The target is a copper amine oxidase N-terminal domain-containing protein from an unclassified Paenibacillus.

Target sequence: MLNTRKWIIPLSIGGMIAAGAAGAYAASNLQTIQAYLNHGIAIEVNGAAFSAADNEGTKLPPITYEGSTYLPVRAVAEALKVPISYDEQQNKVSIGTGAGTESPPPAAGTNRDVRPAYLPPDLPLPADFKIVTSVDSSENGKKSFTFNYLSKESVDALGLLYKNYVKNKTFESGVQIVDSSGITITGVIDGVHGISIIGGESASSEGYTDILITWSEE

Starting minibinder: MKKRERLLRAFGIMERHYRRLQRLLRRYEKRNKGKTKEGKEIEEWFKRQLKRFSKRMKKFYDYILRQLKQ

The two are predicted to dock like this:
Amino acid sequence: MLNTRKWIIPLSIGGMIAAGAAGAYAASNLQTIQAYLNHGIAIEVNGAAFSAADNEGTKLPPITYEGSTYLPVRAVAEALKVPISYDEQQNKVSIGTGAGTESPPPAAGTNRDVRPAYLPPDLPLPADFKIVTSVDSSENGKKSFTFNYLSKESVDALGLLYKNYVKNKTFESGVQIVDSSGITITGVIDGVHGISIIGGESASSEGYTDILITWSEE
Amino acid sequence: MKKRERLLRAFGIMERHYRRLQRLLRRYEKRNKGKTKEGKEIEEWFKRQLKRFSKRMKKFYDYILRQLKQ
């Protein structure tokens, strides 16, 4: 028989949270990620085999993250014989014509958020999702990921979105508490994955709904 | 599965996710040592999510009590 005494632990946990700083902005340019070195991808530049290395000759294998391949930008620019510069004061990399002069940052590439590959492919995200943080929360050989995003969709709209998602699944030991104050949807999806979806109005980004999703192997 | 067991199992899932985030924060604090602005922002993100989790867990616990009429 499970005992409601376990809830006492949340009260102790609540005491660990710093006093509520009103309006602390959650959005940051920093994101904690986990990615893979992918030694199996062959890269060619202008028809020739490409292998990036740092200034000391140490190989820099490609990185795979969320279905995309990432390469050292300087190595690629050098292989293409394209100018590249880094402005330390502005923390800005410039590539191509105008390197070393002021140019607009490539905002489209840095502002376009990509659906994380570790999320279930059918887990819905609103079209305007903006990633705050995505972390690997795996432990003891059990995979788990935590994903935080902002959207201008309302709490009610996103609550309905996720209620519909779990309705189309086998949702065991499931609870759905959705009201104007927030979203709590938790349970087991298709017998194999625990999910916790927490949402509410963002305290730091006015007009945004803040969604936190934790997915785990059970 | 009885209603009580089902509801408490669901609460256990939330609690497990909460505790994983707690452990991640502790590991991050050890590695970052609180030295950089960027590191402090990530620590504050963890603390905010733990606070949100705690609030939603309290609402869930109150929901369980109402369903079981203790």

All structures and effects on binding described here were predicted by computer, not measured in a lab.

Trial 1 made the mutation Y63W, and the predicted interaction with the target suffered. Y63, on the binder's second helix, lay against the target's V175 and I177. Tryptophan reached the same hydrophobic pair, but the binder shifted position, suggesting that the larger ring was harder to accommodate. The starting design remained the running best.

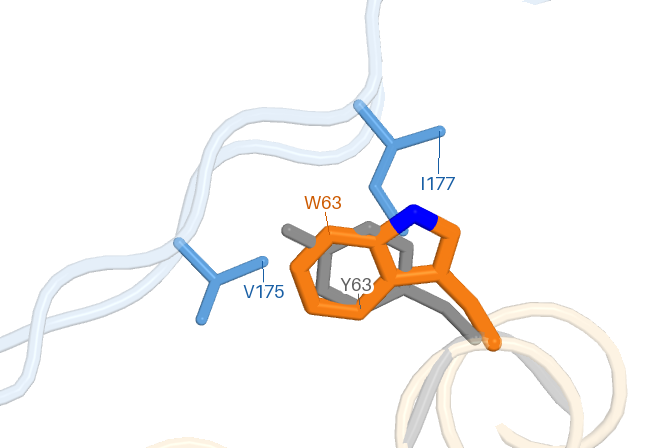
Y63W beside target V175 and I177, with the old binder overlaid on the new pose, the old side chain gray, the new one orange and target residues blue. Here and below, any dashes link polar atoms that lie close in one sampled model; a bond that most other predictions lack is treated as absent in the text.

Trial 2 tried R16S, which according to the prediction made the binder worse at holding the target. R16, on the first helix, formed a salt bridge with the target's E218. Serine is short and uncharged, and it found no lasting contact. Losing that charge pair probably explains the decline, and arginine stayed.

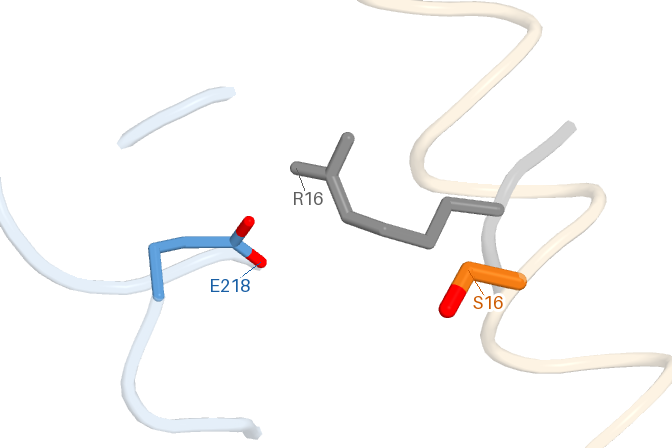
R16S and the target's E218.

For trial 3's variant, R4F+M14Q+W45V, the computed strength of binding shrank sharply. The binder's R4 had no stable contact, but M14 rested on target T184, T186 and I198, while W45 covered T133, N148 and L212 and hydrogen-bonded to N148. The variant could not be placed on the target with confidence, so its contacts are unknown. A polar glutamine and a small valine plausibly removed useful packing, though no single mutation can be blamed. All were dropped.

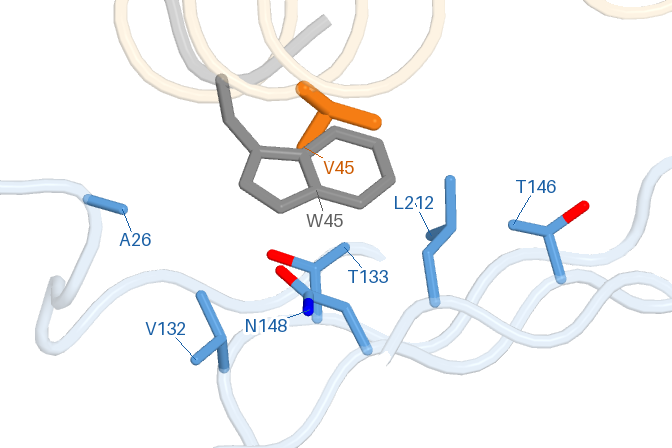
W45V overlaid on the earlier design's pose, near target residues including T133, N148 and L212.

In trial 4, the modelled grip of the R56K variant loosened. On the second helix, R56 had touched target G182 and I198 and hydrogen-bonded to T184. Lysine kept I198 but bonded to the backbone of G199 instead. As the binder moved, its R6 gained a backbone bond to target G174, while its W45 lost target L212 and its Y63 lost V175. Arginine's broad, flat tip seems to offer something here that charge alone does not, and it was retained.

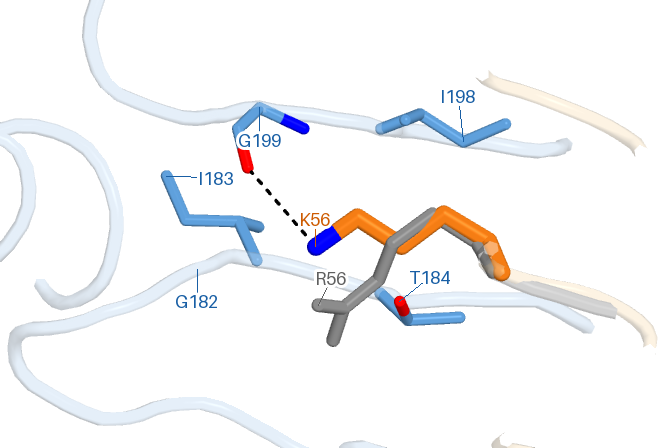
R56K near target G182, T184, I198 and G199, with the old binder overlaid on the new pose.

Trial 5 introduced R4Q, and the interaction was predicted to suffer. Neither side chain, near the start of the first helix, made a lasting contact with the target. The binder nevertheless shifted, and its W45 came off target L212. The local contacts do not explain why, and the mutation was discarded.

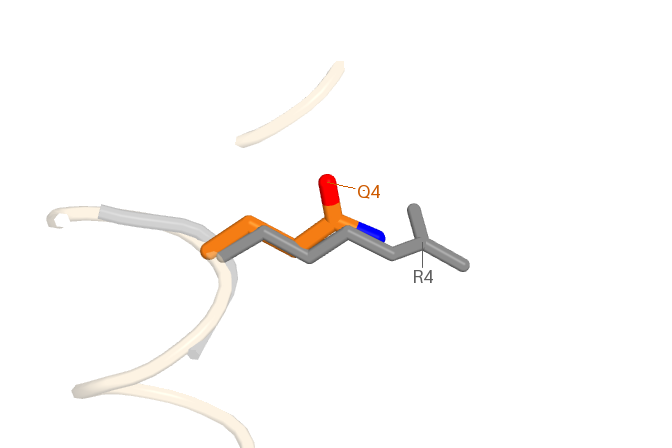
R4Q with the old binder overlaid on the new pose and no target residue close enough to draw.

Trial 6's Y18V left the binder worse at holding the target, according to the prediction. This first-helix position had no consistent target contact before or after, yet the pose changed. Valine is less comfortable in a helix than tyrosine and fills less space, so the binder's own structure may have been affected, but that is a guess. Y18 stayed.

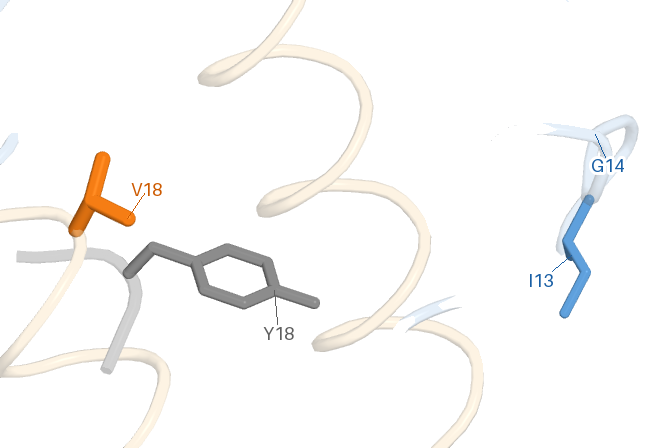
Y18V with the target's I13 and G14.

With R20I+L21H+Y63E in trial 7, the predicted strength of binding fell steeply. The binder's R20 had hydrogen-bonded to target S144, whereas isoleucine only grazed that area. L21 had sat on target T146, and histidine kept that contact while adding L212 and a hydrogen bond to T214. E63 still met target V175 and I177, putting a charge against hydrophobic side chains, and the binder's W45 lost L212. The lost bond and the misplaced charge are both plausible costs, but they cannot be separated. The running best stood.

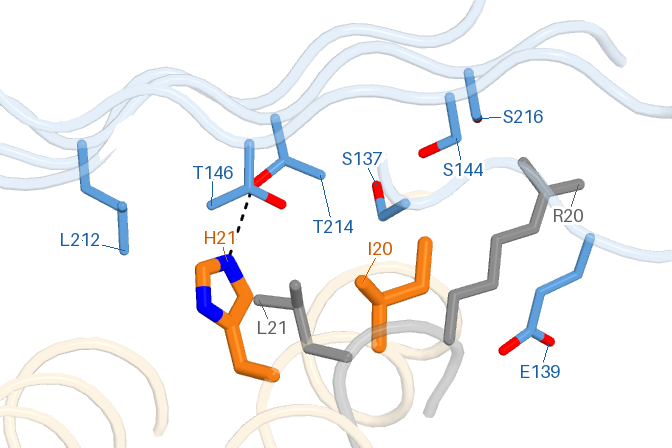
R20I and L21H among target residues including S144, T146, L212 and T214.

Trial 8 tested R52F, and the computed grip loosened greatly. R52, on the second helix, held target D210 through both a salt bridge and a hydrogen bond to its backbone. Phenylalanine lay across I198, G199, G200 and D210 but could form neither bond. That packing, even with a new hydrogen bond from binder R9 to target S173, apparently could not replace the polar anchor. R52 was kept.

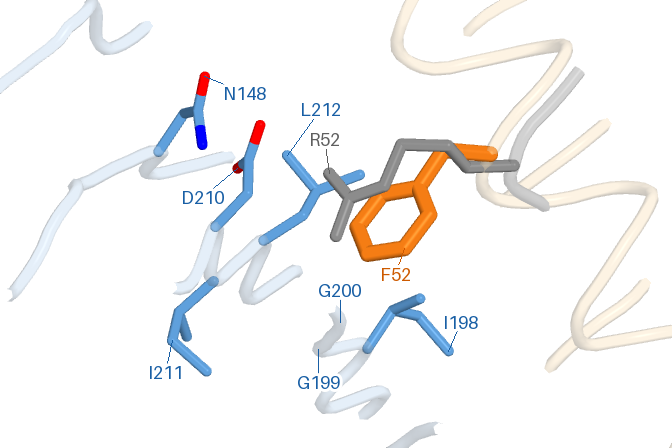
R52F with target residues including I198, G199, G200 and D210.

In trial 9, E15L left the predicted interaction essentially unaffected. Neither glutamate nor leucine at this first-helix position engaged the target reliably. The pose moved a little or a lot without any clear consequence for the outcome, and the mutation was not adopted.

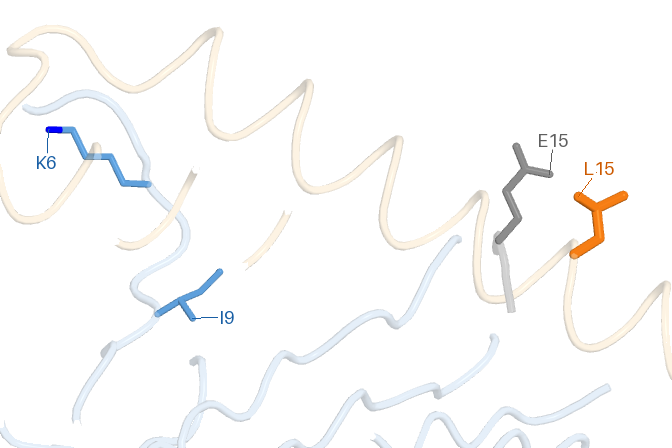
E15L with the target's K6 and I9.

Trial 10 brought R48Y, which the prediction said made the binder better at holding the target. R48, on the second helix, had made no lasting contact. Tyrosine settled against target L2 and A203 and hydrogen-bonded to the backbone of A203, which lies in a loop. The pose adjusted, and binder Q49 gained a hydrogen bond to target D210. A ring with a polar tip can both pack and bond, which probably suited this loop. The variant became the running best.

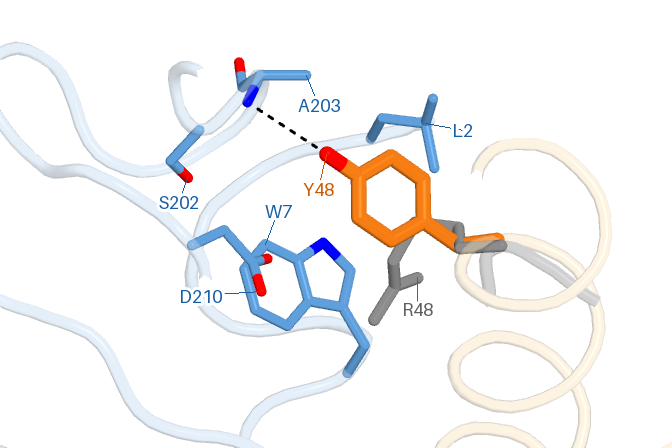
R48Y near target L2, S202, A203 and D210, with the old binder overlaid on the new pose.

For L24M+Y28V+K58A in trial 11, the expected strength of binding persisted at about the same level. Binder L24 had touched target S137, and the longer methionine reached V135 as well. Positions 28 and 58 had no stable contacts in either form. Meanwhile, binder R20 lost a salt bridge to target E139 that it made in the running best. Gain and loss may have cancelled, and the mutations were left behind.

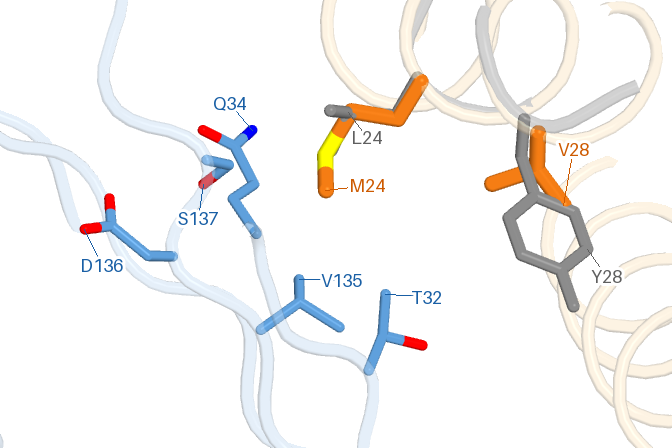
L24M and Y28V near target V135, D136 and S137, with the old binder overlaid on the new pose.

In trial 12, the modelled grip of the R6Y variant neither tightened nor loosened appreciably. R6, early in the first helix, had leaned on target S173. Tyrosine kept that contact and added packing and a backbone hydrogen bond at G174, while binder I13 picked up target V188. The extra contacts brought no clear benefit, so R6 stayed.

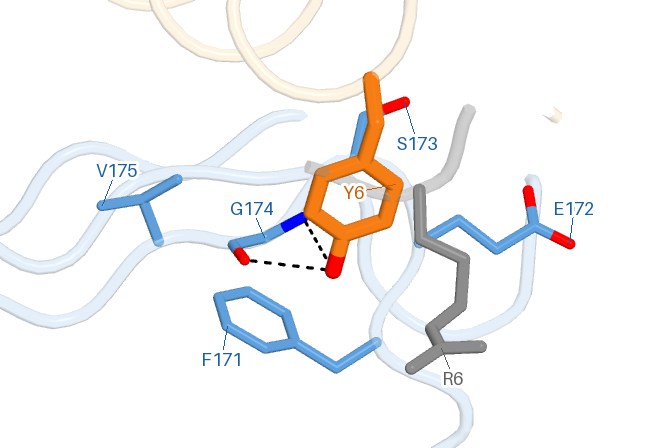
R6Y beside the target stretch from F171 to V175.

Trial 13 combined R9Q+H17T+F53V, and the predicted interaction suffered badly. Q9 kept R9's contact with target S173 and added a hydrogen bond. H17, however, had nestled against target G194, I195, S196 and T214, bonding to S196 and S216, and threonine merely brushed S196 and T214. Likewise, V53 hardly reached target I198 and L212, which F53 had covered. Binder R20 switched its bond from target S144 to S216, and binder L21 lost T146. The shortened side chains at 17 and 53 are the likeliest causes, though their shares are unknown. Nothing was kept.

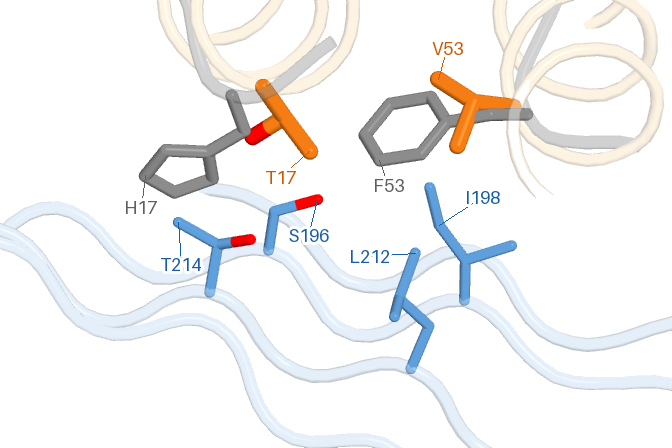
H17T and F53V near target S196, I198, L212 and T214, with the old binder overlaid on the new pose.

Trial 14's R23L+F46Y+K59I made the binder better at holding the target, according to the prediction. L23 gave up R23's salt bridge with target E139, and Y46 skimmed target V135 just as F46 had. K59 had only grazed target I177 and S181 in the running best, whereas isoleucine packed against I177, a natural hydrophobic partner. Binder R20 also traded its bond to target S144 for bonds to the backbone of S137 and S138. Either the new packing or the rearranged arginine could have helped. All three mutations joined R48Y in the running best.

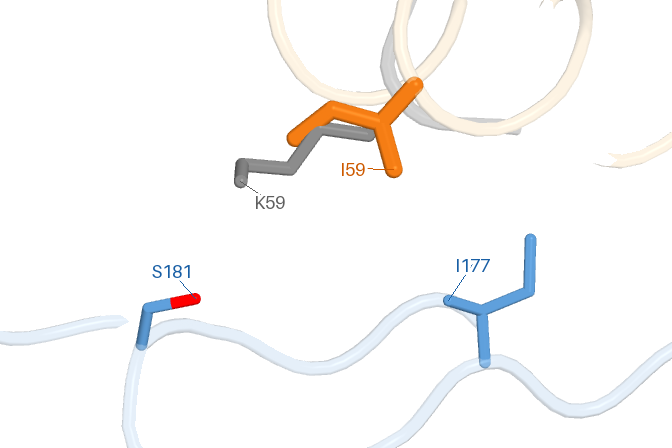
K59I with the target's I177 and S181.

For H17N in trial 15, the computed strength of binding shrank drastically. Asparagine kept histidine's hydrogen bond to target S196 and its contact with T214, but lost G194, I195 and the bond to S216. Binder R20 lost its bond to target S138 and binder W45 lost V135, although binder R27 gained a salt bridge to E139. This lone mutation suggests that a polar group was not enough, and that the ring's size and bonding geometry mattered. H17 remained.

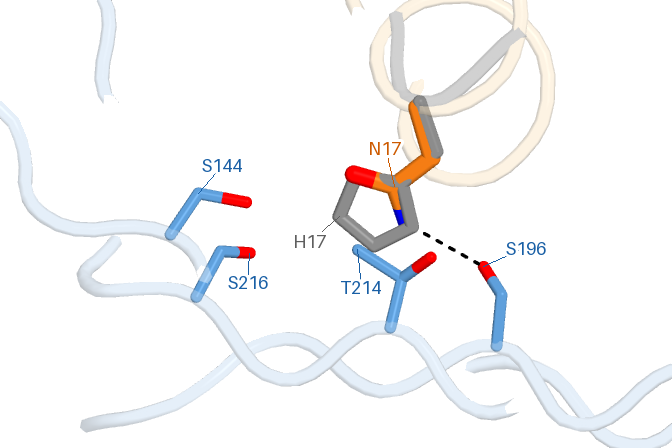
H17N with target S144, S196, T214 and S216.

Trial 16 tried I13F+R31K+F60Y, and the predicted grip loosened a great deal. Binder I13 had fitted against target G187 and G194, while the bulkier phenylalanine met V188, G194 and E218. Y60 kept F60's contacts with target V175 and T186 but lost I177, and position 31 stayed free of lasting contacts. In the shifted pose, binder M14 lost target I198 and binder R20 lost its bond to S137. Crowding at 13 or the added hydroxyl at 60 may have disturbed the fit, and the set was rejected.

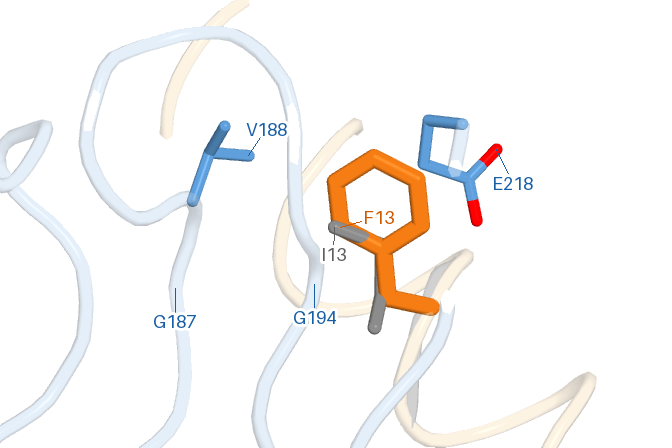
I13F with target G187, V188, G194 and E218.

With R26A+K58A+R66E in trial 17, the interaction was predicted to be largely unaffected. None of these binder positions held a steady contact with the target before or after, which may be why so large a change in charge was tolerated. The running best was unchanged.

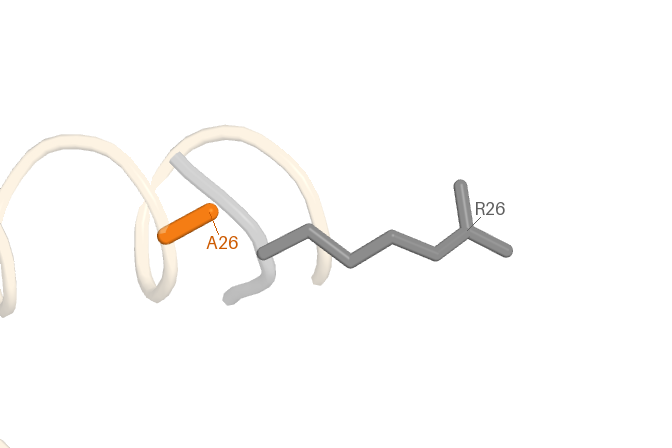
R26A, with no target residue close enough to draw.

The best design overall came from trial 14 and carried R23L+F46Y+R48Y+K59I. It was predicted to bind far better than the starting design, with a confidently modelled interface.

Final sequence: MKKRERLLRAFGIMERHYRRLQLLLRRYEKRNKGKTKEGKEIEEWYKYQLKRFSKRMKIFYDYILRQLKQ

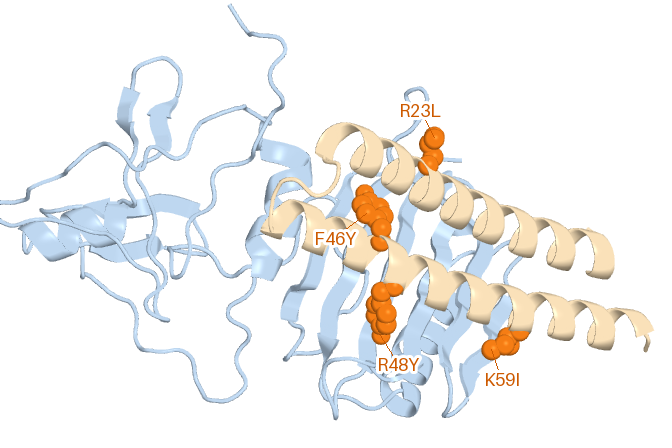
The final complex, with the target pale blue, the binder pale orange and side chains that differ from the start shown as orange spheres.

The predictions favored two helices lying across the target's strands, held by well-placed polar side chains. The strongest cases were binder H17, fitted against target S196, T214 and S216, and binder R52, paired with D210. Arginine was also preferred at 16, for target E218, and at 56, near T184. Tyrosine at 48 added a hold on the backbone of target A203, and R20 ended up engaging the loop from S137 to E139.

Around these, the predictions favored hydrophobic packing: binder W45 and F53 over target L212, M14 and F53 on I198, I13 against G187 and G194, and I59, F60 and Y63 on the patch formed by V175 and I177. Apart from Y63, these positions were changed only in combination, so their individual importance is less certain.

The changes to avoid, by these predictions, were shrinking H17, trading the arginines at 16, 52 or 56 for the alternatives tried, and enlarging Y63. Extra contacts did not guarantee a gain, and positions without target contacts were not always free to change: 15, 26, 58 and 66 tolerated mutation, but 4 and 18 did not.